Interviewer: The target is the YlxP-like protein from Halanaerobium: MIIASCKLKLYLPGLSSLKDKRHIIKSLLQKSKNKFNVAAAELESQDYLQTAVIGVVTVGNDYRYLQSIMDKYLDFIDTFHEFSVDDYEVNISR

The starting nanobody, numbered sequentially along its chain, is: EVQLLESGGGEVQPGGSLRLSCAASGFIFSLNIMSWYRQAPGKQREWVSTISRSGDAYYAESVKGRFTISRDNAKNTLYLQMSSLRAEDTAVYYCARRVVSKDISSEANVSVWGQGTLVTVKP

Here is the predicted structure of the unmutated complex.
Amino acid sequence: MIIASCKLKLYLPGLSSLKDKRHIIKSLLQKSKNKFNVAAAELESQDYLQTAVIGVVTVGNDYRYLQSIMDKYLDFIDTFHEFSVDDYEVNISR
Amino acid sequence: EVQLLESGGGEVQPGGSLRLSCAASGFIFSLNIMSWYRQAPGKQREWVSTISRSGDAYYAESVKGRFTISRDNAKNTLYLQMSSLRAEDTAVYYCARRVVSKDISSEANVSVWGQGTLVTVKP
């Protein structure tokens, strides 16, 4: 059993309300789960207007396949204009 | 631990060539955007080149057409092929791991720096 995870620290400039932030984050999480076989959640900074921390995780039996999934997920993240990525960390381990 | 180790620096005549290498360890190299920066004595560090995860290459105007960035994901190694070197290319060259693919040049998006390798272009 191999577990792949991605932790993303996001910067969301120019928001005026936490409601608007939550709509962006909810959309990201839903699209992540719709396009990829992942569990996804907001991990930290729920009360901060301009920052968010997101985690996704998946399981498989092939390290290189999971590496390709994480690569495609990072490409997907780059399609969003509502935020930029301040940091990310990918782990693939048994 | 995450490490970036540059090599290949040295002294060269104007018009000469050098190939810099950066050996990466402690992270999944193929999933990271990589860059070269340089810092000449008494100057601010400046962006030289960036290569995406898919291998798309970007260059500062001052080096375009003379420098080629490349990566070998199987060897966890980043390269900078430098040709037509000039005195103004004299600098310490740094390998860098980036966190943002849309921002190809800002130091604010560098997550890990190498120690640097000195390139000297003699007059």

Designer: Every structure and outcome here comes from comparing computed models, not from measurement.

Interviewer: Would R98V be considered an affinity-maturing change?

Designer: No, it is predicted to erode affinity. The binder's Arg98, in CDR3, only grazes the target's Tyr88, yet with valine there the complex is no longer modelled reliably. So slight a contact does not explain the loss, and the starting design stays.

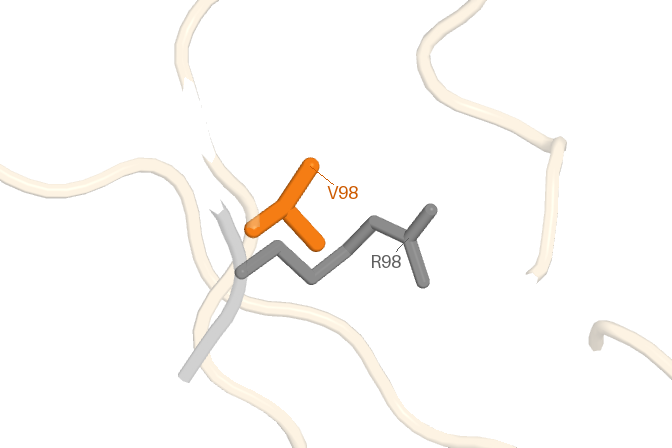
R98V, with no target residue near enough to draw; close-ups show the old side chain in gray, the new one in orange and target residues in blue. Only one of the repeated predictions is pictured each time, with dashes for its possible hydrogen bonds; a bond that most other predictions lack is treated as absent in the text.

Interviewer: Does S111G confer improved recognition of the target?

Designer: No, predicted recognition worsens sharply. Ser111 in CDR3 just brushes the target's Asp87, and the glycine mutant has no dependable placement. Glycine allows more backbone freedom and may loosen the loop, though that is an inference. Serine stays.

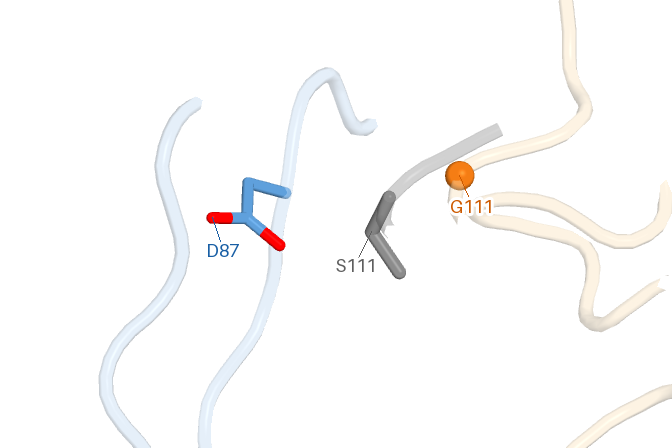
S111G beside the target's Asp87.

Interviewer: Should I expect L31F to boost binding?

Designer: No, expect a steep decline. Leu31 in CDR1 nestles against Gln67, Met70 and Asp71 on the target's helix and Val90 on its strand, while its backbone hydrogen-bonds to the target's Tyr88. Phenylalanine gives no convincing complex. It is also hydrophobic, but its larger, rigid ring probably fits poorly between helix and strand.

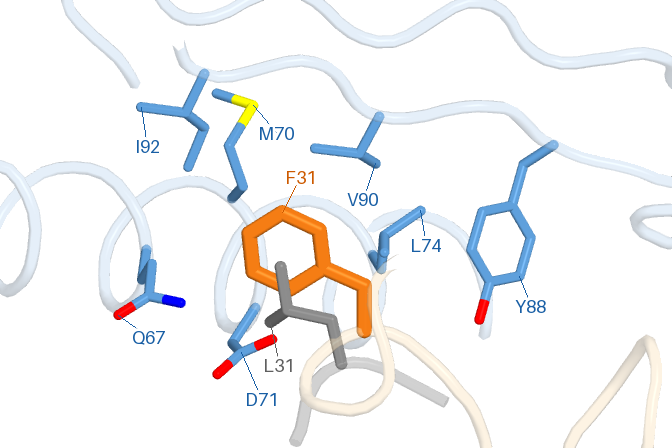
L31F among the target's Gln67, Met70, Asp71, Tyr88 and Val90.

Interviewer: Could V99T give the binder a tighter hold on the target?

Designer: No, the modelled hold stays similar. Val99 in CDR3 lies against the target's strand at Asp86, Asp87 and Tyr88. Threonine, similar in shape but polar, keeps the Asp87 packing and hydrogen-bonds to the backbone of Asp86, a residue that the binder's Val100 now touches too. These gains may just offset the lost packing, and valine is retained.

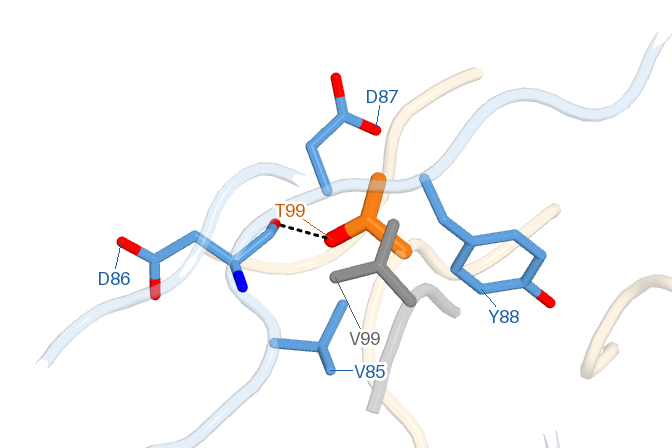
V99T along the target's Val85, Asp86, Asp87 and Tyr88.

Interviewer: What is the expected binding outcome of N32Y?

Designer: Much improved binding is predicted. Asn32 in CDR1 hardly reaches the target's Tyr88. Tyrosine packs against that residue and hydrogen-bonds to the target backbone at Tyr88 and Val90. Its long aromatic side chain apparently spans a gap that asparagine leaves open, offering the strand both a packing surface and a polar partner. This mutant becomes the best design so far.

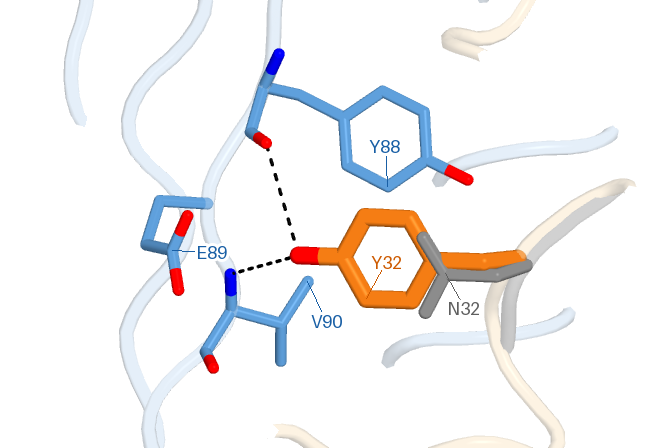
N32Y beside the target's Tyr88, Glu89 and Val90.

Interviewer: Would Y32L mature the affinity of that design?

Designer: No, predicted affinity erodes badly. The change removes the tyrosine that packs against the target's Tyr88 and bonds to the strand backbone, and the binder's placement becomes uncertain. Leucine is shorter and has neither ring nor hydroxyl, so hydrophobicity alone seems insufficient. Tyr32 is kept.

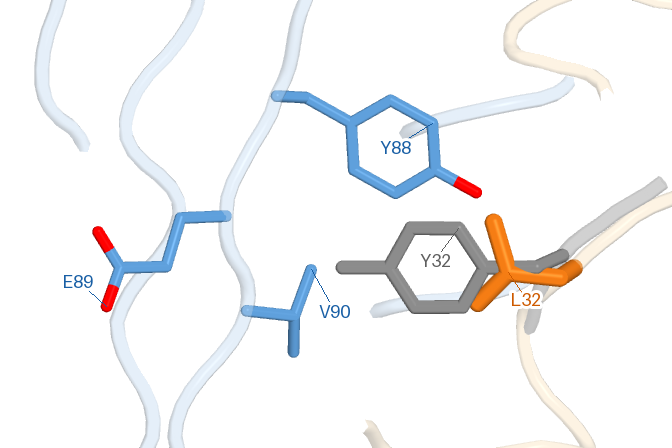
Y32L beside the target's Tyr88, Glu89 and Val90.

Interviewer: Does L31Q improve recognition?

Designer: No, recognition is predicted to be far worse. Leucine sits against the target's Gln67, Met70, Asp71 and Val90, whereas glutamine yields no trustworthy arrangement. A polar amide is probably costly to bury beside methionine and valine, which offer little to replace its hydrogen bonds with water.

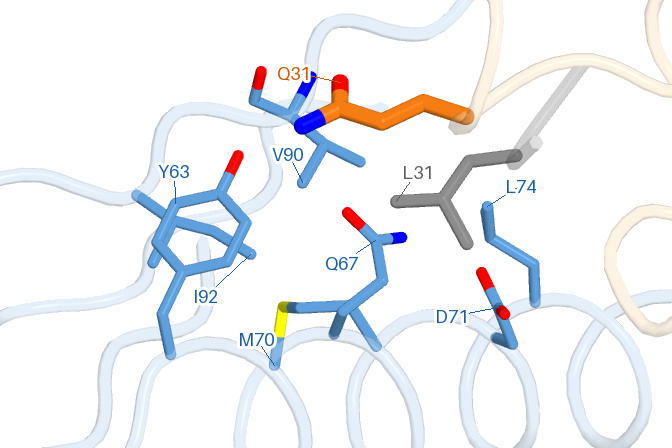
L31Q among the target's Gln67, Met70, Asp71, Leu74 and Val90.

Interviewer: Could I28M tighten the hold?

Designer: No, the computed hold is looser. Ile28 in CDR1 rests on the target's Gln67, Val90 and Ile92. Methionine keeps these and reaches Tyr63, and the binder's Ser101 and Lys102 pick up contacts with the target's Asp78. However, the binder's Leu31 loses the target's Met70, and its Val100 loses the target's Tyr88. The longer side chain may shift the binder at the expense of more useful packing, so isoleucine stays.

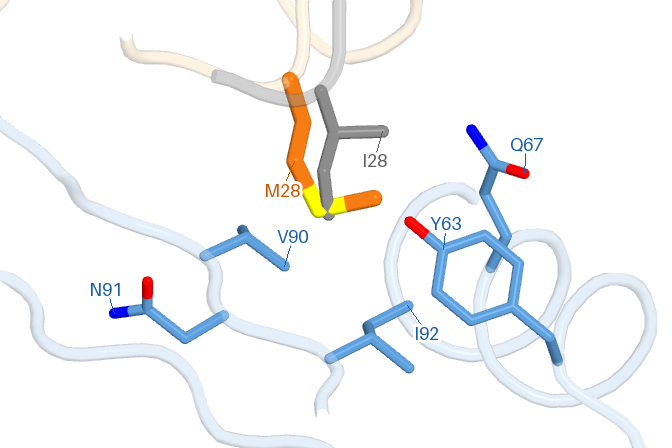
I28M near the target's Tyr63, Gln67, Val90 and Ile92.

Interviewer: What binding outcome is expected for R53S?

Designer: Greatly diminished binding is expected. Arg53 in CDR2 forms salt bridges with Asp71 and Asp75 on the target's helix and leans on Leu74. Serine has neither the charge nor the reach for that acidic patch, which plausibly explains why the mutant cannot be placed with confidence.

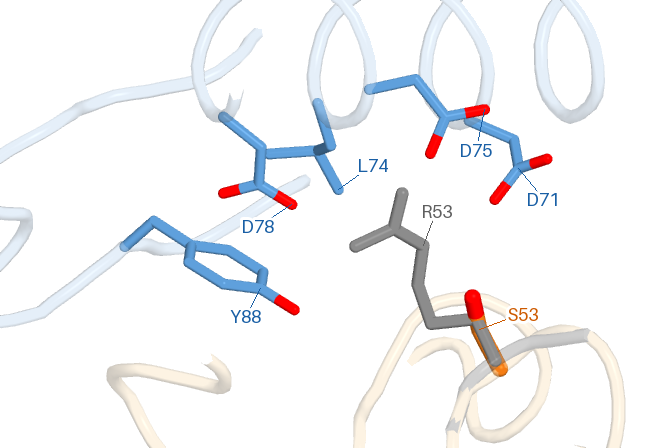
R53S laid onto the earlier design's pose, near the target's Asp71, Leu74 and Asp75.

Interviewer: Would V99I count as affinity maturation?

Designer: No, it erodes predicted affinity. Isoleucine keeps valine's contacts with the target's Asp86 and Asp87 but loses Tyr88, and the binder's Val100 comes away from the target's Val85. The binder's Ile28 does gain a contact with the target's Asn91. The extra bulk may keep CDR3 from lying snugly on the strand, a problem the valine-sized threonine would avoid.

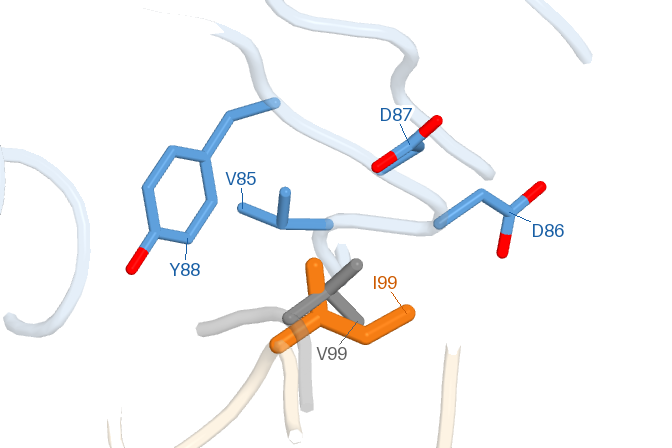
V99I along the target's Val85, Asp86, Asp87 and Tyr88.

Interviewer: Does V100S confer better recognition?

Designer: Yes, predicted recognition improves. Val100 in CDR3 packs against the target's Leu74, Asp78, Val85 and Tyr88, while serine only skims Asp78. Its neighbours gain, though. The binder's Ser101 hydrogen-bonds to Asp78, and its Lys102 packs against Asp78 and bonds to the target backbone at Phe83. A small polar residue may suit this acidic spot and let the loop settle around it. V100S joins N32Y in the best design so far.

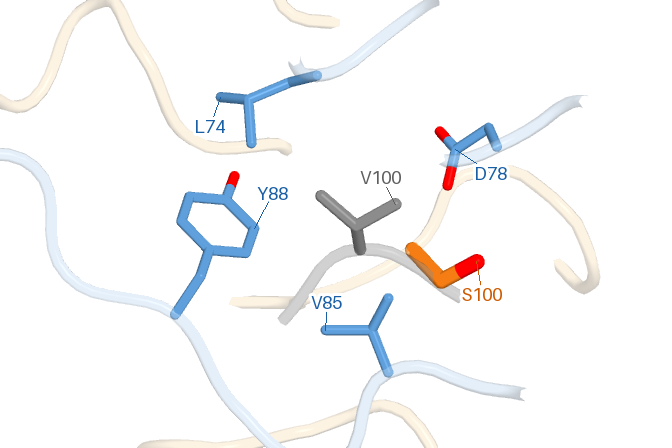
V100S near the target's Leu74, Asp78, Val85 and Tyr88.

Interviewer: Could R53F give a tighter hold?

Designer: No, a far looser hold is predicted, with no reliable bound arrangement. Phenylalanine could in principle cover the target's Leu74 as arginine does, but it cannot form the salt bridges to Asp71 and Asp75. With both a small and a bulky neutral residue faring poorly, positive charge is likely what matters.

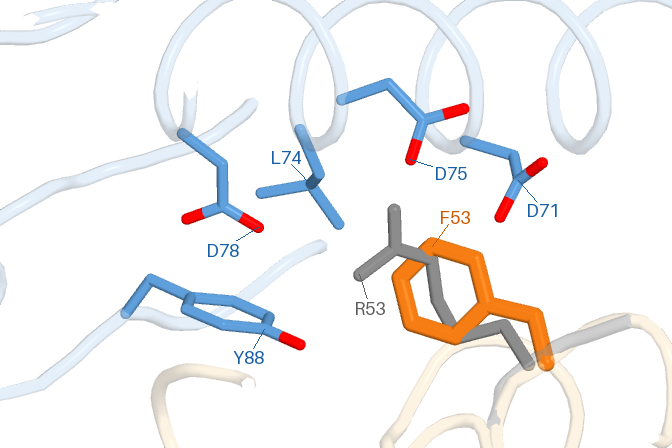
R53F laid onto the earlier design's pose, near the target's Asp71, Leu74 and Asp75.

Interviewer: Should I expect a boost from I28E?

Designer: No, expect essentially no change. Glutamate preserves isoleucine's packing against the target's Val90 and Ile92, and adds a hydrogen bond to Tyr63 and a salt bridge to Arg94. Meanwhile, the binder's Arg97 loses its salt bridge to the target's Asp87, and its Val99 loses the target's Val85. Gains in CDR1 seem to be cancelled by losses in CDR3, and Ile28 remains.

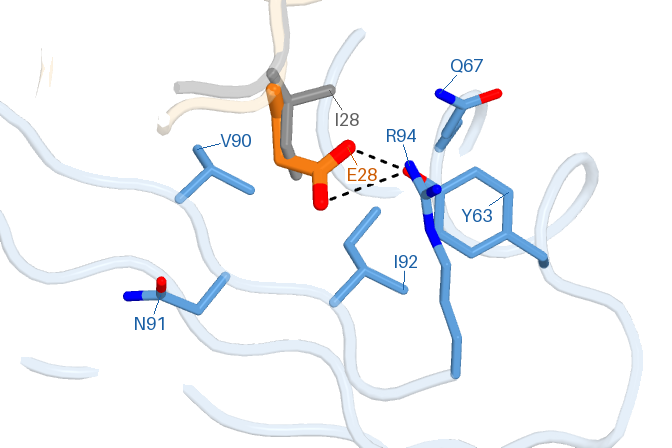
I28E near the target's Tyr63, Val90, Ile92 and Arg94.

Interviewer: What is the expected outcome of L31Q now that Ser100 is present?

Designer: Binding is again predicted to be much diminished. This time the contacts can be read. Glutamine keeps the backbone hydrogen bond to the target's Tyr88 and the packing against Val90, but loses Gln67, Met70 and Asp71 on the helix. The binder's Ile28 also lifts off the target's Val90 and Ile92, although its Arg53 adds packing against Asp71. This suggests that leucine helps seat the surrounding part of CDR1.

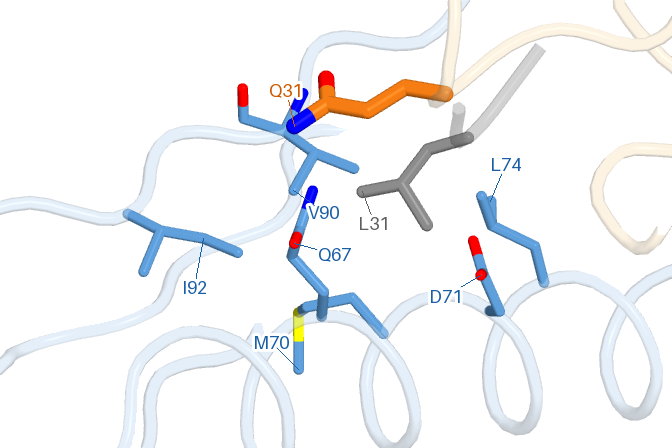
L31Q among the target's Gln67, Met70, Asp71, Val90 and Ile92.

Interviewer: Would A57T be an affinity-maturing change?

Designer: No, computed affinity stays flat. Neither alanine nor threonine at this CDR2 position makes a lasting contact with the target, so the added hydroxyl and methyl presumably have nothing to engage. Alanine stays.

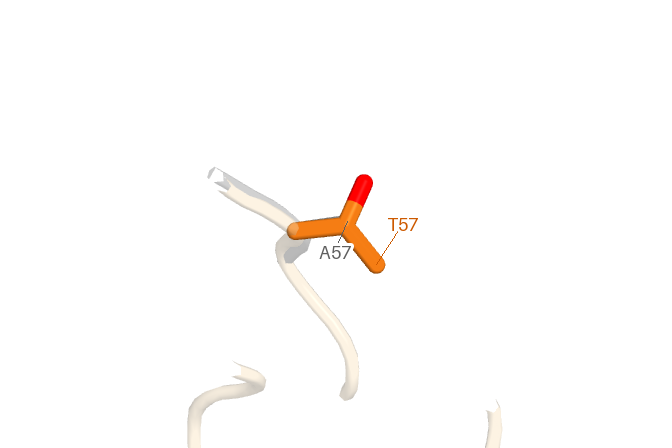
A57T, with no target residue near enough to draw.

Interviewer: Does R98V improve recognition in the design carrying Tyr32 and Ser100?

Designer: Yes, here predicted recognition improves, and the change is kept. Arginine and valine both make only glancing contact with the target's Tyr88, so the contacts do not explain the gain. The same change sets the starting design back, which suggests an indirect effect, perhaps on loop shape, that depends on the residues around it. These mutants cannot tell us whether Tyr32, Ser100 or both make the difference.

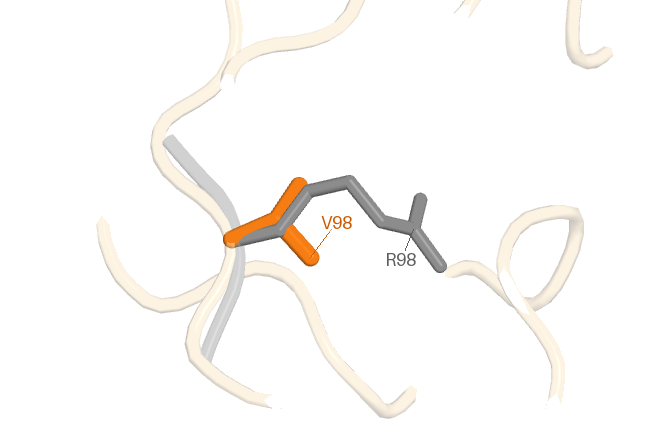
R98V, with no target residue close enough to be shown.

Interviewer: Which design is best overall?

Designer: It is N32Y+R98V+V100S, which has a confidently modelled interface and is predicted to bind far better than the start: EVQLLESGGGEVQPGGSLRLSCAASGFIFSLYIMSWYRQAPGKQREWVSTISRSGDAYYAESVKGRFTISRDNAKNTLYLQMSSLRAEDTAVYYCARVVSSKDISSEANVSVWGQGTLVTVKP

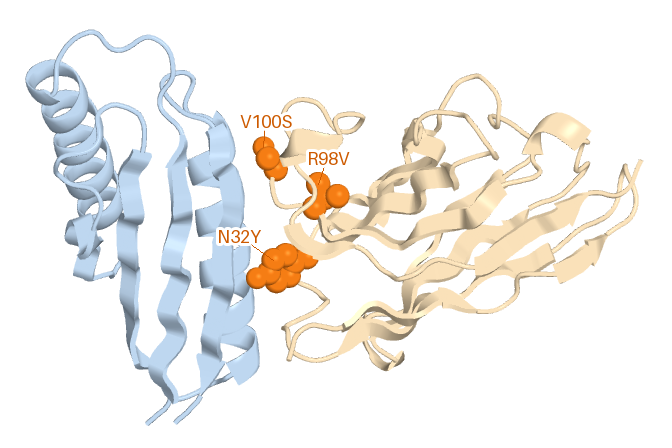
The whole final complex, with the target in pale blue, the binder in pale orange and the side chains of N32Y+R98V+V100S as orange spheres.

Interviewer: What does this target want from a binder?

Designer: The predictions favor a binder that grips helix and strand together. In CDR1, they favor leucine at 31, between the target's Met70 and Val90, and tyrosine at 32, packing against the target's Tyr88 and bonding to its backbone. Position 28 covers the target's Val90 and Ile92, where isoleucine and glutamate serve about equally. In CDR2, arginine at 53 supplies a long, positive side chain for the target's Asp71 and Asp75.

In CDR3, they favor a valine-sized residue at 99 against the strand and a small polar one at 100. In the final model, the binder's Ser100 and Ser101 both hydrogen-bond to the target's Asp78, its Lys102 bonds to the target backbone at Phe80 and Phe83, and its Arg97 pairs with the target's Asp87 and Glu89. Valine at 98 is favored only in the design that already has Tyr32 and Ser100.

The predictions argue against an aromatic ring or an amide at 31, leucine at 32, loss of charge at 53, methionine at 28, extra bulk at 99 and, at least in the starting design, glycine at 111. They also favor judging a change across the whole interface, since a new contact in one loop can come with a loss in another.